The target is DsbA from Pseudomonas syringae pv. tomato, a thiol:disulfide interchange protein that helps form disulfide bonds in the periplasm.

Target sequence: AEPIESGKQYVELTSAVPVAVPGKIEVIELFWYGCPHCYAFEPTINPWVEKLPSDVNFVRIPAMFGGPWDAHGQLFITLDTMGVEHKVHAAVFEAIQKGGKRLTDKNDMADFVATQGVNKDDFLKTFDSFAVKGKIAQYKELAKKYEVTGVPTMIVNGKYRFDLGSAGGPEKTLQVADQLIDKERAAAKAAK

Starting minibinder, 87 residues: MSLLEEFNPKSVEEIARLFLELAKSDLKEEEKQKVVDEISKKFSEEEIEAARLKIGDMADLSSEEKRDTFFDAMAYLNKVIERIENQ

Structure prediction before any mutation:
């Protein structure tokens, strides 16, 4: 893989953002169910995620820049809070990207997730919950700290940000992620 | 003059612009389907998928109306792909 440099394939964030799980290297994908580039990235990133070693904590976070971004963000957060987003992730993407379902109305969302085995009433209760509203605010604040302006965007250890454009395509984006993970792993060993 | 005659798309970007304009238009559904059919005969599935990606770059999502335009344009491009696959 080509060597990477700050200011080329990735940038360093102005201020480091603390990771959620101390002791693990955090990799975040900021995404949007309605984003064609995010959808096209799925066949590449998903196998890579499945092979990540146990010292890496991979987290998807919805980008919420208003309108349908927020509706889909709340959909993601609700399903994730219920512990089922991973099971229906592909179906939600497919419904929005190819299936003609906008999924911006909570009742349409509830009807759709019911077809996927998610209890409709539980979904609606969780969707309106204080826990979900708190996560929405938290993720909007994180996106500001990560200085995110588009999706998909990758963040490593709250320090490095890159995207498909800066990295040079889907495969090279994951090569950048791998090198930054190795860099952070080496740094963690040195700091013991 | 039809949208297809006005636009006469020759590139991925021009296909994307055509479908954003198609989604905005007051054309009857029959007329919109004729555009879908004509584009399915002129371009490869790969070119139409690239146009879907381009719409993501070009779309204005600042209002409900503009959001609806985005989703409708995507839906028409999906119909183009479907027709190519059924040829």
């Amino acid at each position: 893989a080509e060597p990477i440099e700050s200011g080329k394939q990735y940038v360093e964030l102005t201020s480091a953002v603390p990771v959620a799980v101390p002791g693990k290297i955090e990799v975040i994908e900021l995404f949007w169910y309605g984003c064609p580039h995010c959808y096209a990235f799925e066949p590449t990133i998903n196998p890579w995620v499945e092979k990540l070693p146990s010292d890496v904590n991979f987290v998807r976070i919805p980008a919420m820049f208003g309108g349908p971004w927020d509706a889909h963000g709340q959909l993601f957060i609700t399903l994730d809070t219920m512990g089922v987003e991973h099971k229906v992730h592909a179906a939600v993407f497919e419904a929005i990207q190819k299936g003609g379902k906008r999924l911006t109305d909570k009742n349409d969302m509830a009807d759709f997730v019911a077809t996927q085995g998610v209890n409709k009433d539980d979904f609606l209760k969780t969707f309106d919950s204080f826990a979900v509203k708190g996560k929405i605010a938290q993720y909007k604040e994180l996106a500001k700290k990560y200085e995110v302006t588009g999706v998909p965007t990758m963040i490593v250890n709250g320090k490095y940000r890159f995207d498909l454009g800066s990295a040079g395509g889907p495969e090279k984006t994951l090569q950048v992620a791998d090198q930054l993970i190795d860099k952070e792993r080496a740094a963690a060993k040195a700091a013991k | 003059m039809s949208l297809l005659e006005e636009f006469n798309p020759k590139s991925v970007e021009e296909i994307a612009r055509l479908f954003l304009e198609l989604a905005k238009s007051d054309l009857k559904e029959e007329e919109k389907q004729k555009v879908v059919d004509e584009i399915s005969k002129k371009f490869s599935e790969e070119e139409i998928e690239a146009a879907r990606l381009k719409i993501g770059d070009m779309a204005d999502l600042s209002s409900e109306e503009k959001r609806d335009t985005f989703f409708d344009a995507m839906a028409y491009l999906n119909k183009v792909i479907e027709r190519i696959e059924n040829q």

The target site combines helical residues (Pro36, His37, Tyr39, Ala40, Pro68, Trp69, His72, Ile96, Gln97, Lys98) with loop residues (Trp32, Gly34, Cys35, Arg102, Val151). All structures and binding changes here are computed predictions, not measurements. Each mutant is made from the best binder so far, the incumbent, beginning with a design that has no reliable placement on DsbA.

## Mutant 1

L53Y alters binder helix 4, and D68W and F70V alter helix 5; the original contacts are unknown. The variant is predicted to bind about as well as the start and is not kept. Its placement remains uncertain.

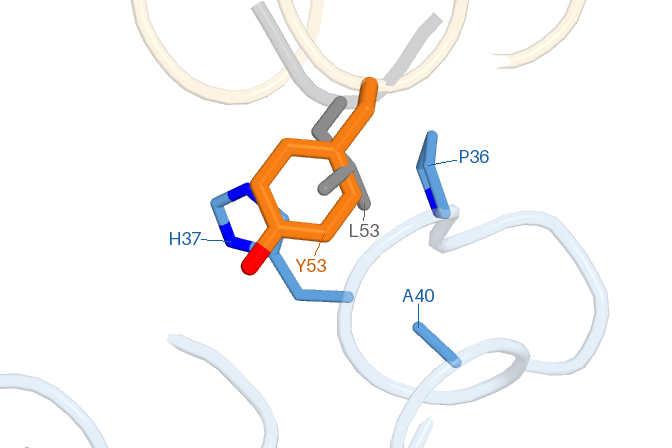
L53Y near target Pro36, His37 and Ala40, with the old side chain gray, the new one orange and target residues blue. Dashes in these pictures mark polar contacts in a single prediction; the text goes by what most predictions agree on, which may be fewer bonds.

## Mutant 2

L53S and L61W replace a helix leucine and a loop leucine, neither with known partners. The variant is expected to fall short of the incumbent. Without a dependable pose, contacts cannot explain why.

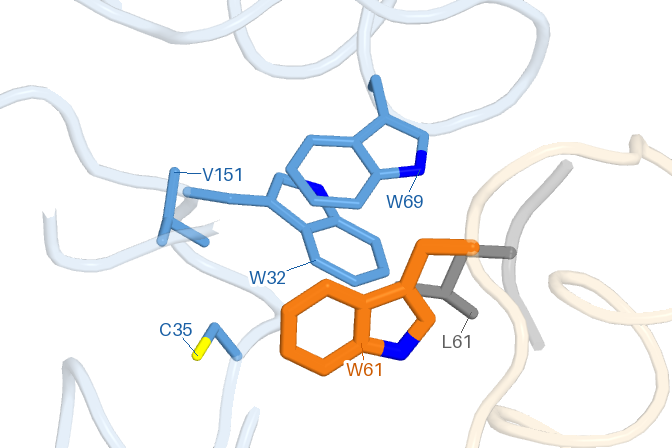
L61W near target Trp32, Cys35, Trp69 and Val151, with the old binder overlaid on the new pose.

## Mutant 3

F71L removes a ring and N78E adds a charge in helix 5, again without known contacts. In silico, the pair looks like a downgrade. The binding mode is still unresolved, as is the cause.

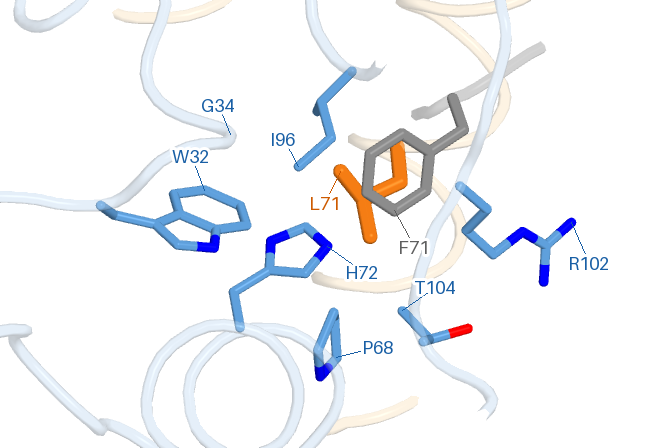
F71L near target Trp32, Pro68, His72 and Arg102.

## Mutant 4

R67T and E85K replace charged helix 5 residues whose partners are undefined. Together they render the binder far more potent in the model, and this mutant becomes the incumbent.

A credible pose emerges, with binder Thr67 against target Pro68 and binder Lys85 making no consistent contact. Compact threonine may fit beside the proline better than a long, charged arginine, although neither substitution is tested alone.

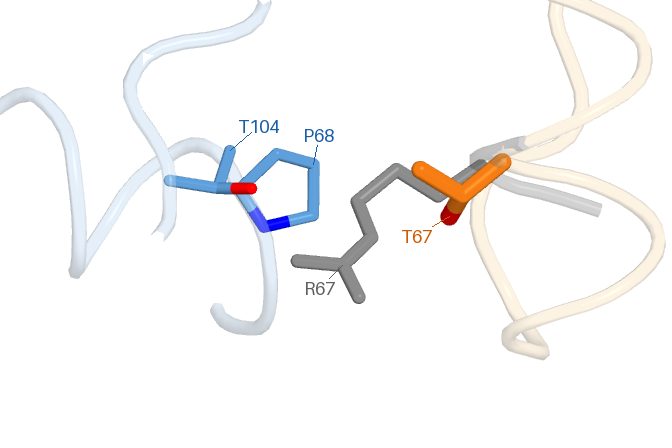
R67T near target Pro68 and Thr104.

## Mutant 5

L53Y replaces a leucine resting on target Pro36 and His37, and L61F one touching target Trp32 and Trp69. The predicted effect on affinity is strongly detrimental.

Binder Tyr53 additionally reaches target Ala40, and Phe61 target Pro68, but binder Arg52, Phe70 and Phe71 lose packing against target Lys98, Trp32 and Pro68, respectively. The larger rings may gain local contact by displacing their neighbors.

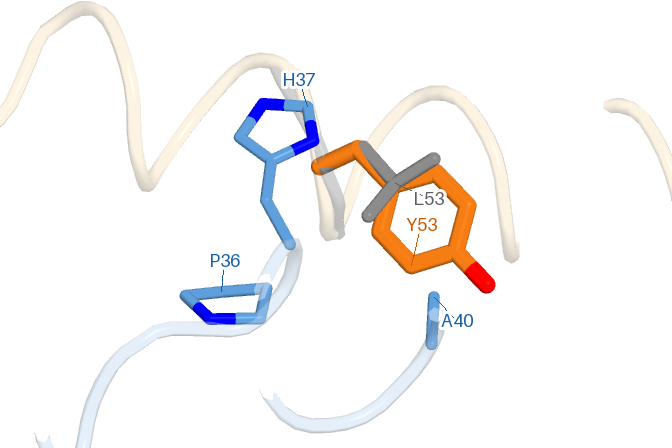
L53Y near target Pro36, His37 and Ala40.

## Mutant 6

R52I removes an arginine that hydrogen-bonds to the backbone and side chain of target Gln97 and lies against target Lys98. F70L removes a ring touching target Trp32. The variant is predicted to bind worse.

Binder Ile52 meets target Pro36 instead, and Leu70 stays on target Trp32, while contacts shift elsewhere. Losing the hydrogen bonds may outweigh any relief from repulsion by the lysine.

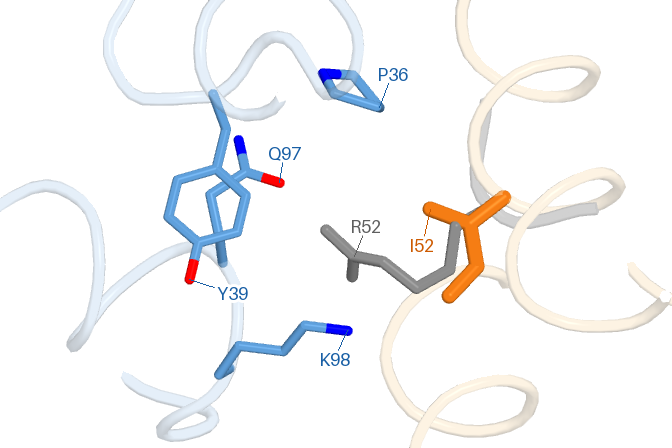
R52I near target Pro36, Tyr39, Gln97 and Lys98.

## Mutant 7

G56V replaces a glycine grazing target Pro36, and F71M a ring lying against target Pro68 and Arg102. The variant is expected to fall far short of the incumbent.

Binder Val56 touches target Pro36 and His37, while Met71 keeps the ring's partners and adds target His72. However, binder Leu61 leaves target Trp32, and Asn78 no longer rests on target Lys98. A branched valine or flexible methionine may disturb the wider fit.

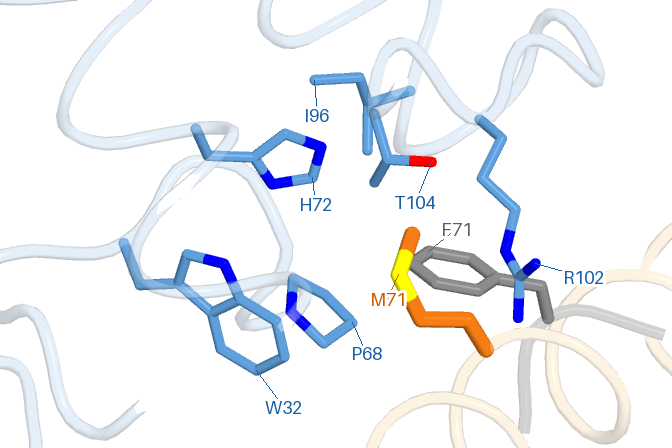
F71M near target Pro68, His72 and Arg102.

## Mutant 8

R52S shortens the arginine bonded to target Gln97, and F70T removes the ring on target Trp32. In silico, this looks like a major downgrade. The binder loses its defined placement, plausibly because these small polar side chains cannot reach the former partners.

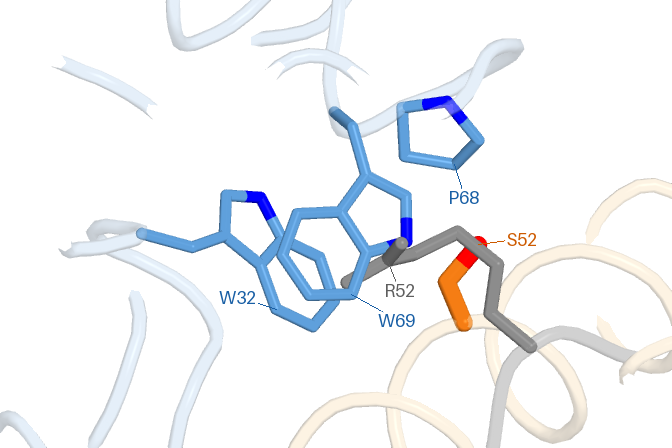
R52S with target Trp32, Pro68 and Trp69, the old binder overlaid on the new pose.

## Mutant 9

L53Y returns with M74L; both old residues touch target Pro36, and the leucine also touches target His37. The pair leaves modelled potency about unchanged, so the incumbent stays.

Binder Tyr53 trades target Pro36 for Ala40 and gains a backbone hydrogen bond to His37. Binder Leu74 retains target Pro36, though Phe71 loses target Pro68. Tyrosine seems tolerable here, which casts suspicion on L61F in mutant 5 without isolating it.

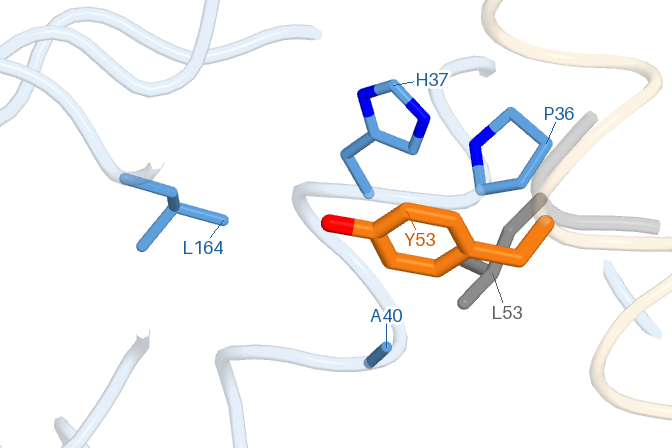
L53Y near target Pro36, His37, Ala40 and Leu164.

## Mutant 10

F71E replaces the ring on target Pro68 and Arg102. N78S shortens an asparagine that hydrogen-bonds to the target's Gln97 backbone and touches its Lys98. The expected effect on affinity is severely detrimental.

No reliable pose remains. Burying a carboxylate where a ring sat is probably costly, and serine may be too short to preserve the hydrogen bond.

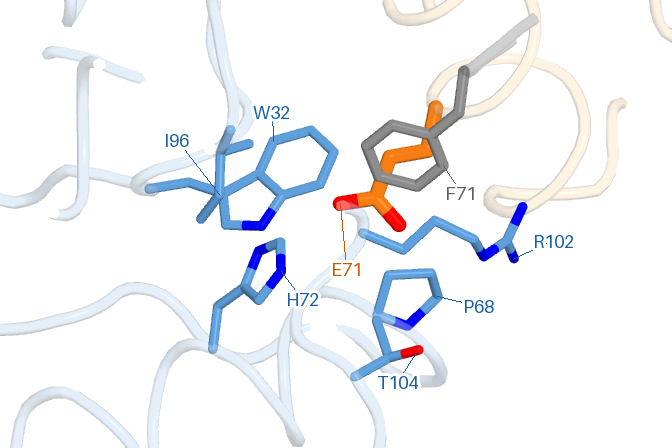
F71E near target Trp32, Pro68 and Arg102.

## Mutant 11

K66G in helix 5 and Q87R at the binder's C-terminus change residues with no stable target contact. The variant is predicted to bind better and becomes the incumbent.

Neither new residue steadily engages DsbA. Binder Phe71 gains target Trp32 and Gly34, while Met74 leaves target Pro36. The helix may settle differently, but the contacts offer no direct explanation.

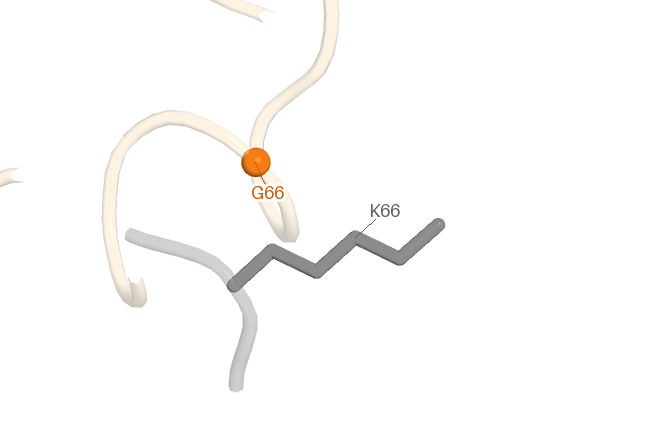
K66G, with no target residue near enough to draw.

## Mutant 12

D57Q replaces an aspartate hydrogen-bonded to target His37. L61W enlarges the leucine on target Trp32 and Trp69, and F71W the ring among target Trp32, Gly34, Pro68 and Arg102. The variant is expected to trail the incumbent by a wide margin.

Its placement becomes uncertain. The tryptophans may overcrowd the interface, though losing the aspartate could also matter.

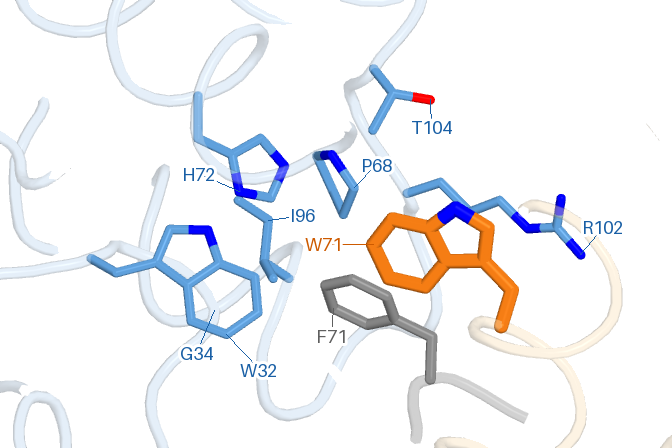
F71W near target Trp32, Gly34, Pro68 and Arg102.

## Mutant 13

L53I reshapes the leucine on target Pro36 and His37, and N78Q lengthens the asparagine bonded to the target's Gln97 backbone. In silico, this looks like a step down.

Binder Ile53 keeps the same partners, but Gln78 hydrogen-bonds to target Lys98 instead, and binder Arg52 loses its packing on that lysine. The longer amide may overshoot the backbone, exchanging a fixed partner for a more mobile one.

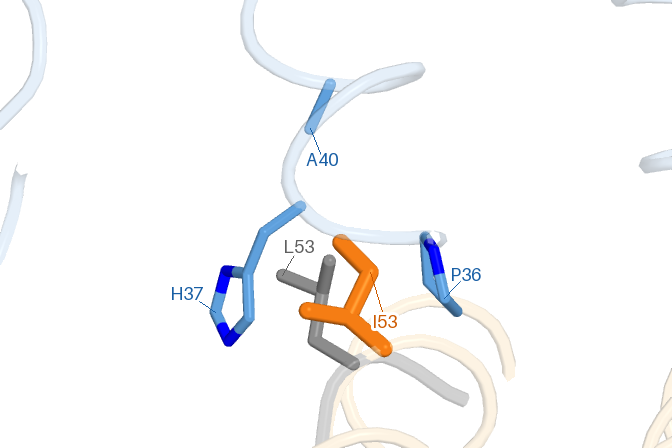
L53I near target Pro36, His37 and Ala40.

## Mutant 14

E49T replaces a glutamate salt-bridged to target Lys98, and F71Y adds a hydroxyl to the ring among target Trp32, Gly34, Pro68 and Arg102. The pair renders the binder far less potent in the model.

The pose is no longer dependable. The lost charge pair, a poorly accommodated hydroxyl, or both could be responsible.

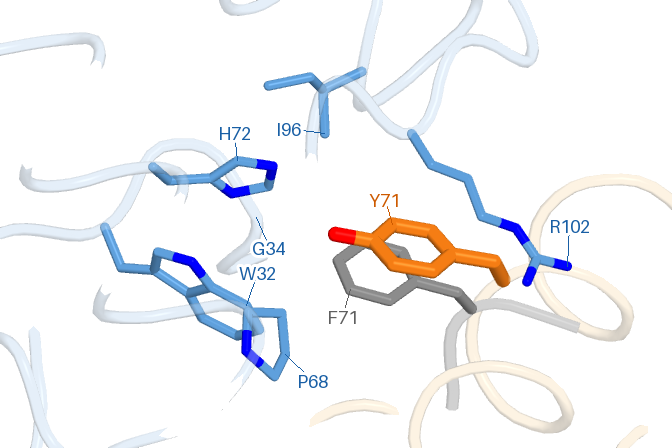
F71Y near target Trp32, Gly34, Pro68 and Arg102.

## Mutant 15

D37E changes a helix 3 residue with no consistent target contact, G56F the glycine skimming target Pro36, and D72E an aspartate salt-bridged to target Arg102. The predicted effect on affinity is beneficial, and all three are kept.

Binder Phe56 nestles against target Trp32, Cys35, Pro36, His37 and Trp69, and Leu53 gains a backbone hydrogen bond to target His37. Binder Glu72 only brushes target Arg102, while Leu61 loses target Trp32 and Phe71 loses target Gly34. The new ring plausibly offsets these losses by filling space that glycine left empty, although its contribution is not isolated.

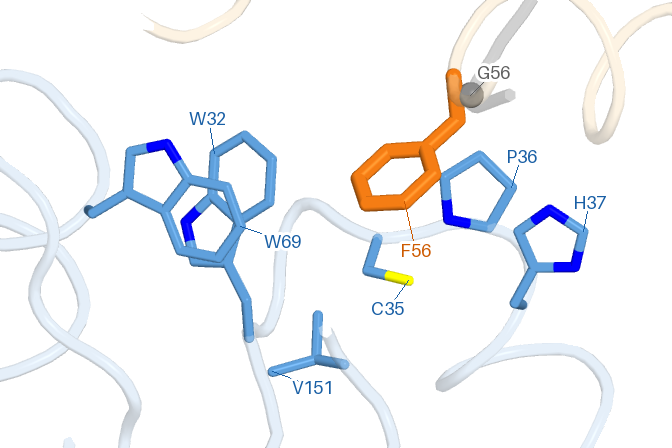
G56F near target Trp32, Cys35, Pro36, His37 and Trp69.

## What the predictions favor

Mutant 15 is the best design overall, carrying D37E, G56F, K66G, R67T, D72E, E85K and Q87R. Its interface is confidently modelled, and it is predicted to bind far better than the start.

Final sequence: MSLLEEFNPKSVEEIARLFLELAKSDLKEEEKQKVVEEISKKFSEEEIEAARLKIFDMADLSSEEGTDTFFEAMAYLNKVIERIKNR

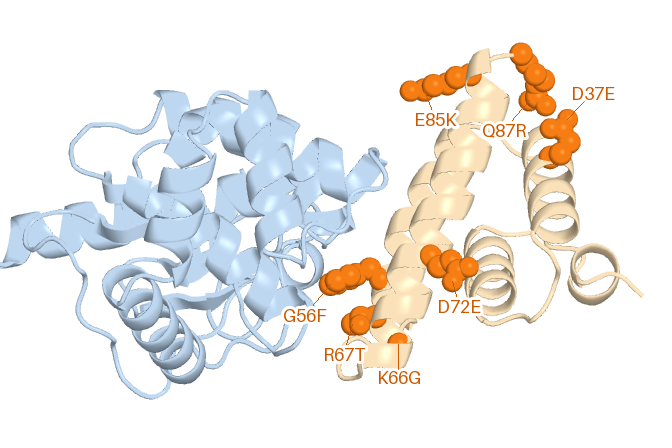
The final complex, with the target pale blue, the binder pale orange and side chains that differ from the start as orange spheres.

The predictions favor a hydrophobic center: binder Phe56, Phe70 and Phe71 around target Trp32, flanked by Leu53 on target Pro36 and His37, Leu61 on target Trp69, and a compact Thr67 on target Pro68. Around it they favor polar side chains of matching reach and charge. Binder Arg52 and Asn78 hydrogen-bond to target Gln97, and Asp57 to target His37, while binder Glu49 and Asp68 form salt bridges with target Lys98 and Arg102, respectively.

Because the substitutions come in groups, rules for single positions remain inferences. Within that limit, the predictions argue against placing aromatic bulk at binder position 61, replacing its Phe71 even with another ring, changing the length of its Asn78, or removing its partners for target Gln97 and Lys98.